The target is dUTP diphosphatase from Mycoplasmopsis: MDFSQIFELQKDLDQKINEKVFSVNPELEQSKHHLQSLIGLTVEVSELANEIQFFKYWKKNKNINWDKVYEEYTDLIHFLVSNANFYKINPIIEAKIVSDDLTYQFKEIFIQISKLITNPNKETLRELFELIVGVAQLIDLDYDKMFTWYLKVNQKNYNRIKNNY

The starting design is a 76-residue minibinder: QNSQLSLSTLIFLYNSALERAKNSGGRLAKIWASAAEIVARAIAAAIANGDDDLDDFDDDDDDDDDDDDDSRFFRF

Predicted starting complex, target first:
Amino acid sequence: MDFSQIFELQKDLDQKINEKVFSVNPELEQSKHHLQSLIGLTVEVSELANEIQFFKYWKKNKNINWDKVYEEYTDLIHFLVSNANFYKINPIIEAKIVSDDLTYQFKEIFIQISKLITNPNKETLRELFELIVGVAQLIDLDYDKMFTWYLKVNQKNYNRIKNNY
Amino acid sequence: QNSQLSLSTLIFLYNSALERAKNSGGRLAKIWASAAEIVARAIAAAIANGDDDLDDFDDDDDDDDDDDDDSRFFRF
């Protein structure tokens, strides 16, 4: 899957965020800020899992809100692509599916996130990205649909910058 | 399958992408023009499917996402 356009759109968004965020404190806490970004990524993975509900064995009727699922997936993509641009990852990302059962797919995702937080590196981030692209296939999210959701969330983020919030 | 963006949202995104292409220079302008083309394909597909454009913005446009972590990039 070719993420080149999403990578470029995210670079533009991140530049505008950085201009606003670091205008006050340009040197401070770059390594801490990166760790906060990885924790944010972890939170988004958990929120995606919470909306798909694959792990909620106690629920009879899950009543999945697929709009919310795709919104959370796209929030995750924003964090993932921001970090991919930081590490200069090649934007052509192959899907990796370790299981068609989302419980085992997400088990591997959480393993790779733990490795990434412990030792941030390009190869672990690429592995994580491949697993997340694998999730898109498992939830019937093709590139064009994902791209339209990305633009919606991207616009929301620009509006927040514009409104100084 | 039920998670298609509404036709009104797609039209908004299309016009936004065209405006950004117009106001950008060089490579970024081409990227926004290509983004508008992708949204145009999504609009055409929505129309061809008999348009589930009956999305009443009174129900869905409440912006339920503002109670979340949509602040993942922008905790200012």

Every structure and every effect on binding described here comes from computation, not experiment.

The first variant makes the binder swaps L10->M + F12->R + D68->N. L10 rests against target T148 and F12 against target Q155, while D68 has no steady partner. The combination is predicted to impair binding, and the starting design remains the parent sequence. The variant cannot be placed reliably on the target, so its contacts offer no explanation.

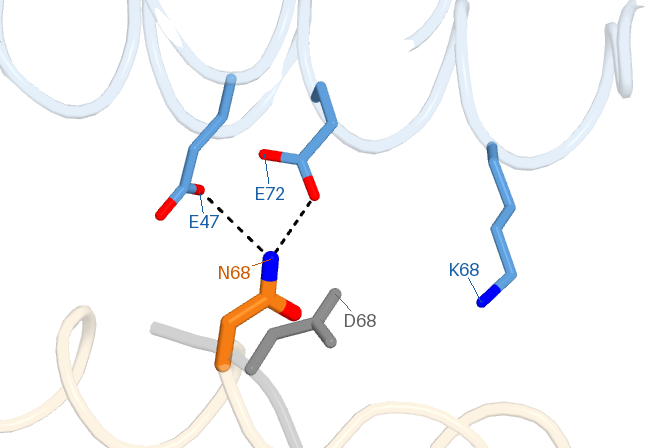
D68->N with target E47, K68 and E72, showing the old side chain in gray, the new one in orange and target residues in blue. Each close-up shows one of several predicted models, with close polar atoms joined by dashes; the text goes by what most predictions agree on, which may be fewer bonds.

In S3->G + D67->E + F73->Y, the original serine touches target W66, D67 and Y70, the binder's own D67 has no steady contact, and F73 meets target I17. These swaps are expected to leave the binder holding the target more tightly, and the variant becomes the parent sequence. G3 makes a backbone hydrogen bond to target W149, and E67 stays free. Y73 hydrogen-bonds to target Q10 and D14 and lies against target L13, H78 and F79. A closer backbone approach and the added hydroxyl are both plausible contributors.

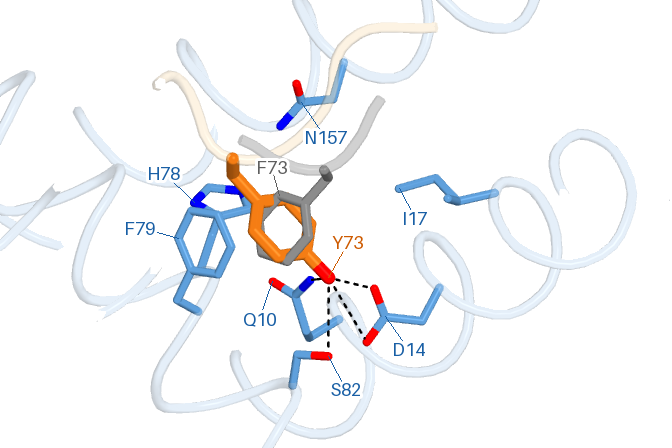
F73->Y with target Q10, D14, I17, H78 and F79.

L5->I + L10->V + D60->S alters two leucines that touch target T148, with L5 also reaching W149, and an aspartate salt-bridged to target K152. The predicted effect on binding is strongly detrimental, and the swaps are dropped. I5 keeps the old contacts and adds target K152, but V10 only grazes T148 and S60 loses the salt bridge. Shorter reach and lost charge pairing may both matter.

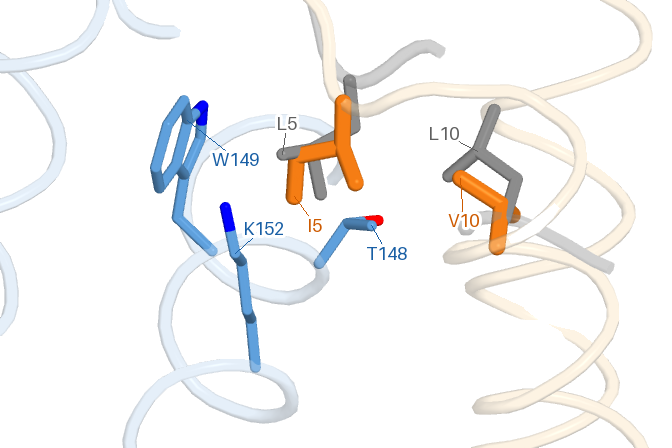
L5->I + L10->V with target T148, W149 and K152.

L13->W replaces a first-helix leucine lying against target L151 and K152. Predicted binding is greatly weakened relative to the parent sequence, so leucine stays. No dependable bound arrangement emerges, which suggests that the indole is too bulky for this site.

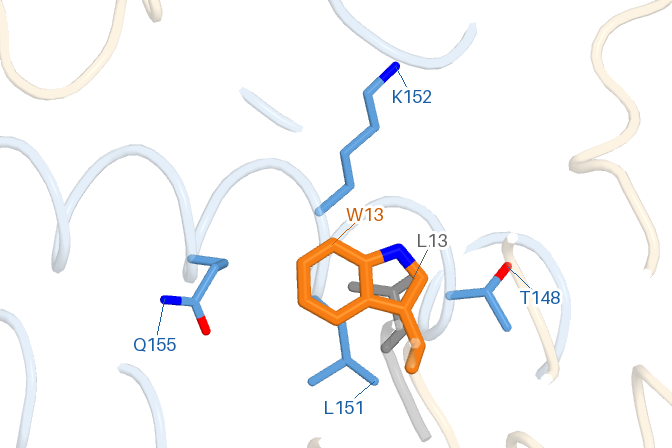
L13->W with target T148, L151, K152 and Q155.

G3->Q + V39->Y changes the glycine bonded to target W149 and a second-helix valine that brushes target T148 and L151. Against the parent sequence, the computed result is far worse, and neither swap is kept. The binder's placement becomes uncertain. Either larger residue could crowd the interface.

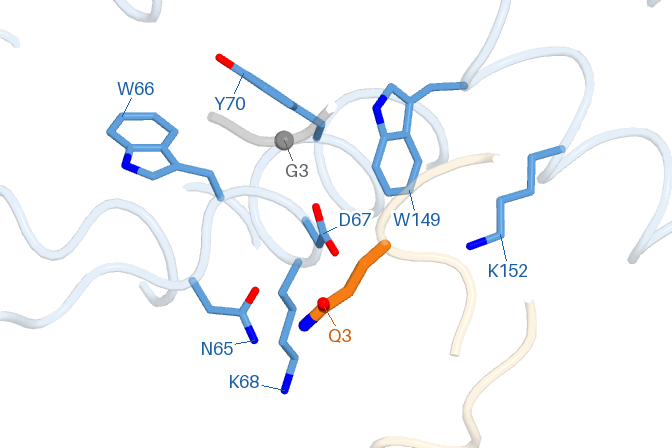
G3->Q, with the variant laid onto the earlier design's pose, beside target W66, D67, Y70 and W149.

L28->R + A35->L acts on the second helix, where L28 touches target D12 and A35 sits against target F147 and L151. The pair is predicted to impair binding severely and is discarded. The model settles on no reliable complex. Leucine may overfill a space suited to alanine's methyl group, although the arginine could also be responsible.

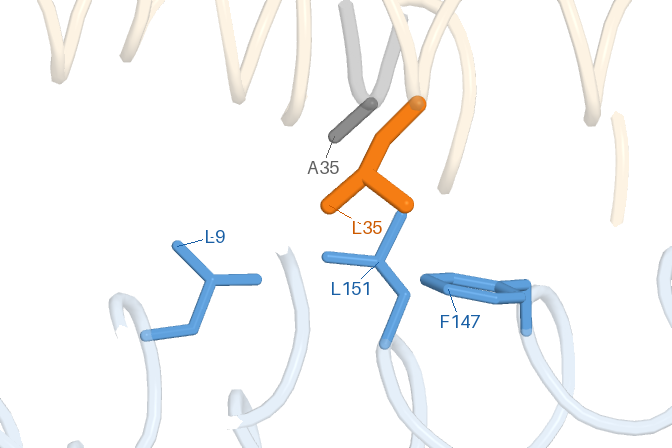
A35->L with target L9, F147 and L151.

F74->V shrinks a residue in the binder's tail that touches target I17. It is expected to leave the binder holding on about as tightly, and the parent sequence stands. Valine finds no lasting partner, so the ring's contact seems dispensable.

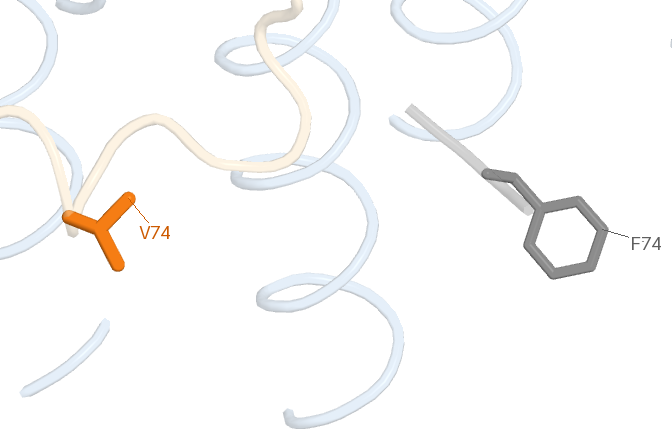
F74->V, with the old binder laid onto the new pose and no target residue near enough to draw.

D64->Q removes a charge from the binder's acidic loop, at a position that skims target K68. The predicted effect is neutral, and the swap is not adopted. Glutamine makes no steady contact, implying that the glancing approach to lysine contributes little.

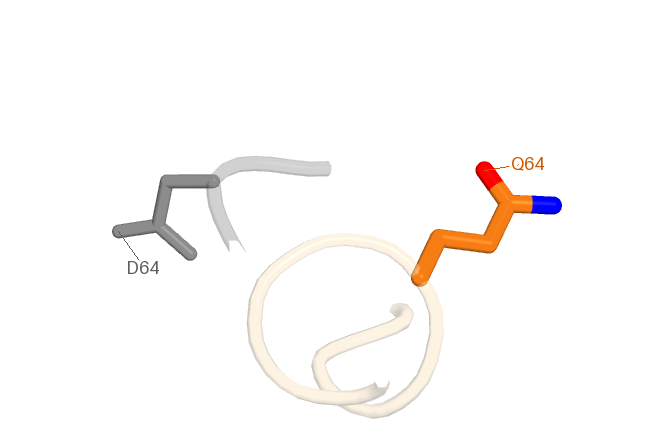
D64->Q, with the old binder laid onto the new pose and no target residue within drawing range.

In T9->M + R41->K, the threonine lightly touches target K152 and the arginine forms a salt bridge with target D144. Predicted binding is essentially unchanged, and the parent sequence is retained. M9 settles against target K152 and K41 preserves the bridge, while binder I38 loses contact with target D144. The small gain and loss may cancel.

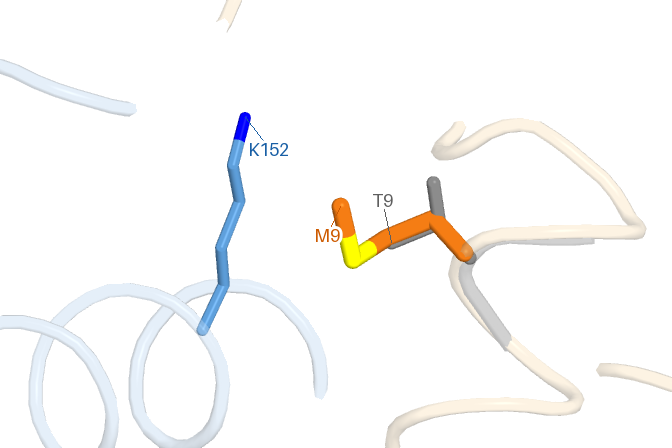
T9->M with target K152.

G3->I + S34->R + V39->I replaces two hydrogen-bonding residues, G3 to target W149 and S34 to target Q5, along with the valine near target T148 and L151. The variant is predicted to be far worse than the parent sequence and is set aside. It has no trustworthy placement. Added bulk may disrupt either hydrogen bond, but no single swap can be blamed.

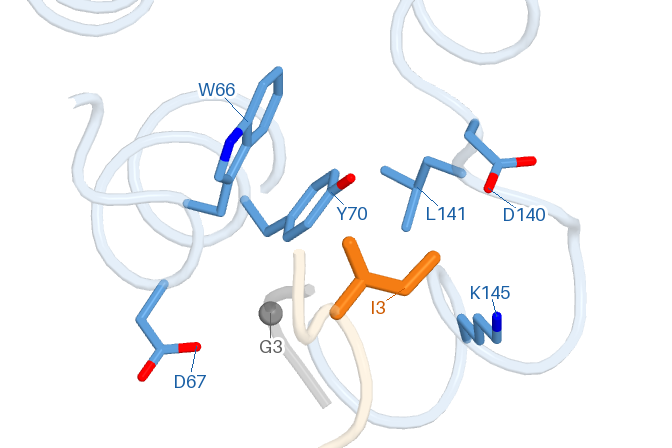
G3->I with target W66, D67, Y70 and K145.

In Y14->R + R27->K + I38->F, the tyrosine has no steady partner, R27 forms a salt bridge with target E8, and I38 touches target D144 and F147. The set is predicted to improve binding and is carried forward. R14 remains free, and K27 keeps the bridge while lying against target E8. F38 extends the old contacts to target T148, although binder R41 loses its bridge to target D144. Broader coverage by the aromatic ring is a plausible explanation, but that swap is not tested alone.

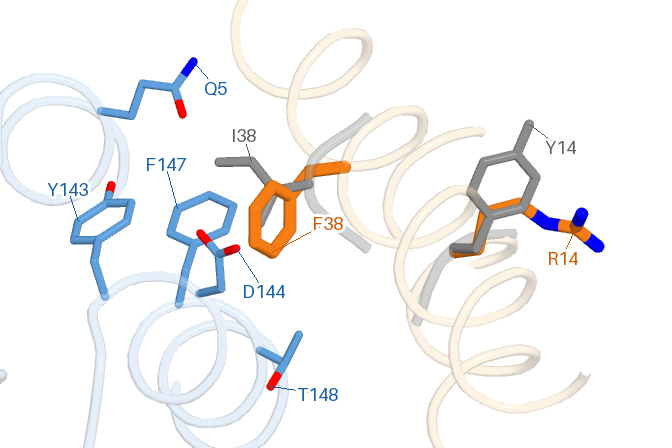
I38->F + Y14->R with target Q5, Y143, D144, F147 and T148.

I31->T changes a second-helix residue resting on target E8 and L9. It is expected to leave the binder more tightly bound, and it enters the parent sequence. T31 keeps both contacts and adds target Q5, while binder K27 loses its salt bridge to target E8. With both a methyl and a hydroxyl group, threonine may better match this partly polar patch.

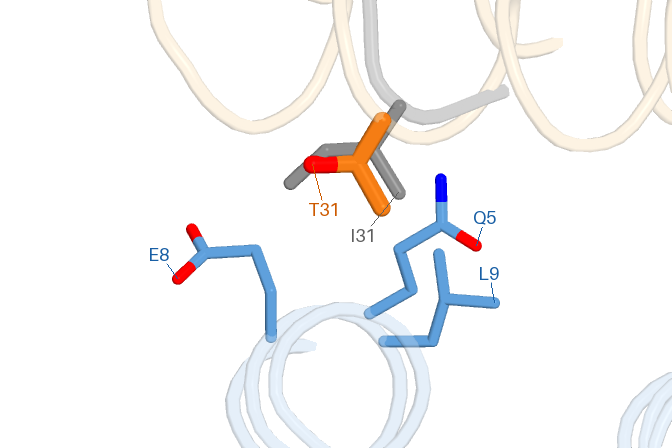
I31->T with target Q5, E8 and L9.

L13->M + T31->V + D70->E alters the leucine on target L151 and K152, the threonine on target Q5, E8 and L9, and an aspartate grazing target E44 and E47. The modelled effect is detrimental, so the swaps are dropped. M13 adds target T148, which binder L10 ceases to touch, and V31 keeps threonine's partners. E70 brushes target K68, E72 and D75. Binder K27 and R72 gain salt bridges to target E8 and E47, but binder D68 approaches the like charge of target E71. That repulsion, the missing hydroxyl or methionine's flexibility could outweigh the gains.

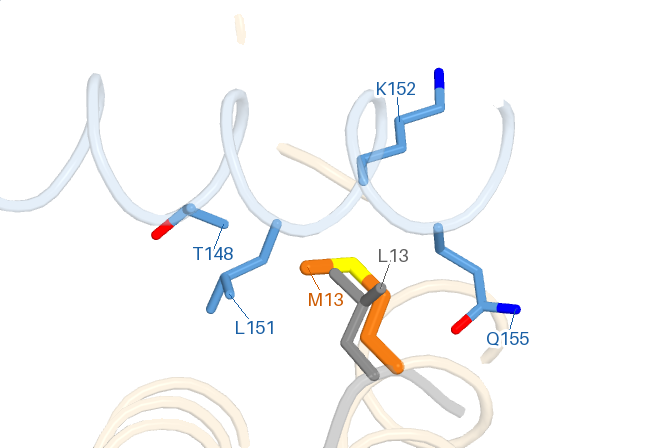
L13->M with target T148, L151, K152 and Q155.

A42->Q + R75->P replaces a second-helix alanine with no steady contact and a tail arginine that just reaches target Y165. Predicted binding improves, and this variant becomes the parent sequence. Q42 lightly touches target D144 and T148, and P75 has no regular partner. Binder L10 loses target T148, and binder F76 loses target K20 and Y165. These contacts do not readily explain the gain.

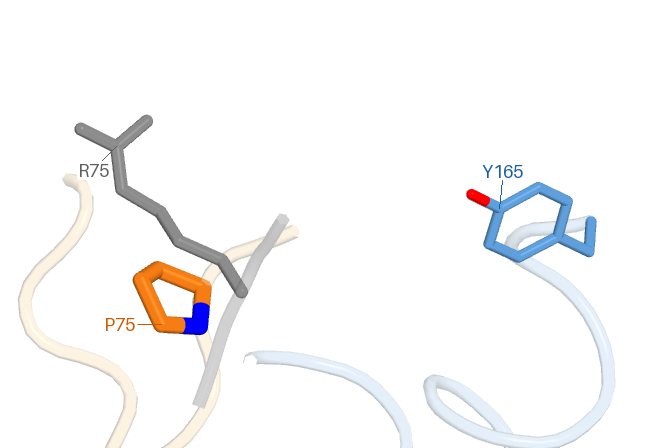
R75->P with target Y165.

S71->E + R72->L + F74->H changes three tail residues, none of which steadily touches the target at this stage. The computed result is about equivalent to the parent sequence, which is kept. The pose shifts, yet of the new residues only L72 grazes the target, at W58. These positions appear to contribute little.

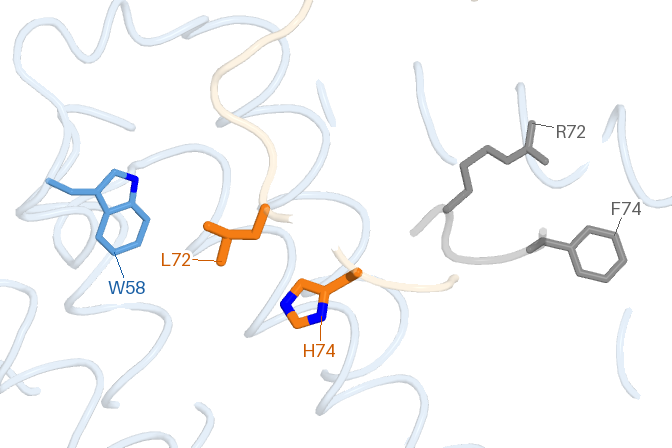
F74->H + R72->L with target W58, the old binder laid onto the new pose.

In S16->L + K27->R + W32->M, the serine hydrogen-bonds to target Q155, the lysine touches target E8, and the tryptophan covers target L9. Together the swaps are predicted to impair binding greatly, and none is kept. L16 touches target Q155 without the hydrogen bond, R27 stays on E8, and M32 scarcely reaches L9. Binder F12 also loses target Q155, and binder R20 trades its hydrogen bond to Q155 for one to target Y158. Both the disrupted polar network and the thinner hydrophobic cover are likely costs.

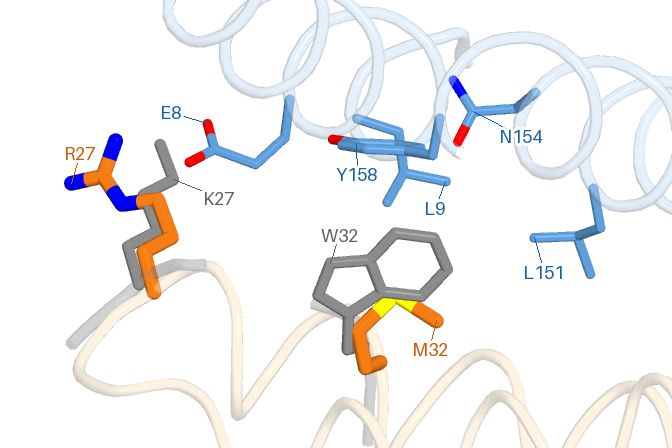
W32->M + K27->R with target E8, L9, L151, N154 and Y158.

G3->M adds a side chain where the binder's backbone bonds to target W149. It is expected to leave the binder less tightly bound, so glycine stays. M3 makes no steady contact, and neighboring N2 loses both its contact with target W66 and its backbone hydrogen bond to target K145. This isolated swap suggests that glycine lets the loop lie close to the target, consistent with the variants containing glutamine or isoleucine here.

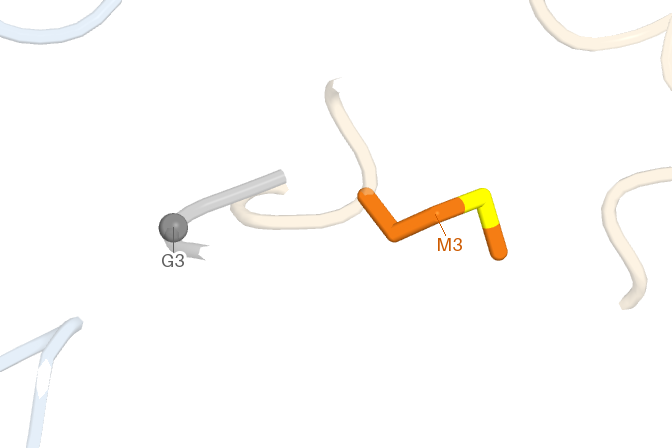
G3->M, with the old binder laid onto the new pose and no target residue close enough to show.

The best design carries S3->G + Y14->R + R27->K + I31->T + I38->F + A42->Q + D67->E + F73->Y + R75->P. It is predicted to bind far better than the starting design, through a confidently modelled interface.

Its sequence is: QNGQLSLSTLIFLRNSALERAKNSGGKLAKTWASAAEFVARQIAAAIANGDDDLDDFDDDDDDDDDEDDDSRYFPF

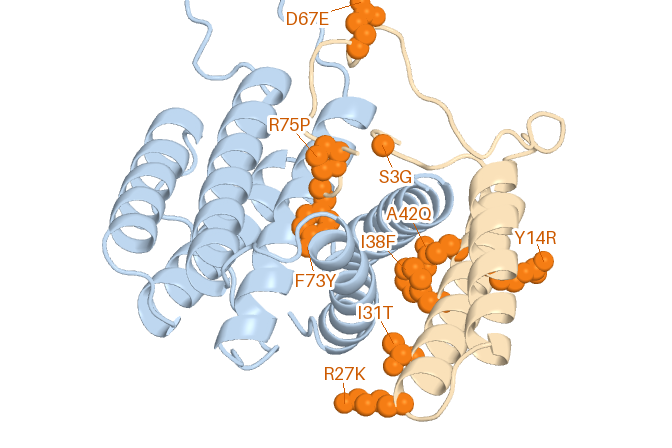
The whole final complex, with the target in pale blue, the binder in pale orange and side chains that differ from the start as orange spheres.

The predictions favor a binder that lays two helices and its N-terminal loop against the target's helices. In the loop, glycine at position 3 appears to allow backbone hydrogen bonds to target K145 and W149, while L5 supplies aliphatic contact with target T148, W149 and K152. On the first helix, the favored arrangement places leucine 13 against target L151 and K152 and surrounds target Q155 with aromatic F12 and hydrogen-bonding S16 and R20. That arginine also reaches target N154 and Y158.

On the second helix, the predictions favor small polar residues at 31 and 34 near target Q5, a large aromatic at 32 over target L9, and alanine at 35 against target F147 and L151. Phenylalanine at 38 spans target D144, F147 and T148, while K27 and L28 rest on target E8 and D12. Single swaps support G3, L13 and T31 directly, whereas the other preferences are inferred from contacts and combined swaps.

The predictions disfavor a large side chain at 3 and tryptophan at 13 and, less certainly, added bulk at 16, 34, 35 or 39 and loss of the ring at 32. The acidic loop and tail tolerate several swaps, and none of their residues, even Y73, is among the final design's steady contacts. Extra salt bridges alone do not ensure better predicted binding, which seems to depend more on matching size and polarity at the close contacts.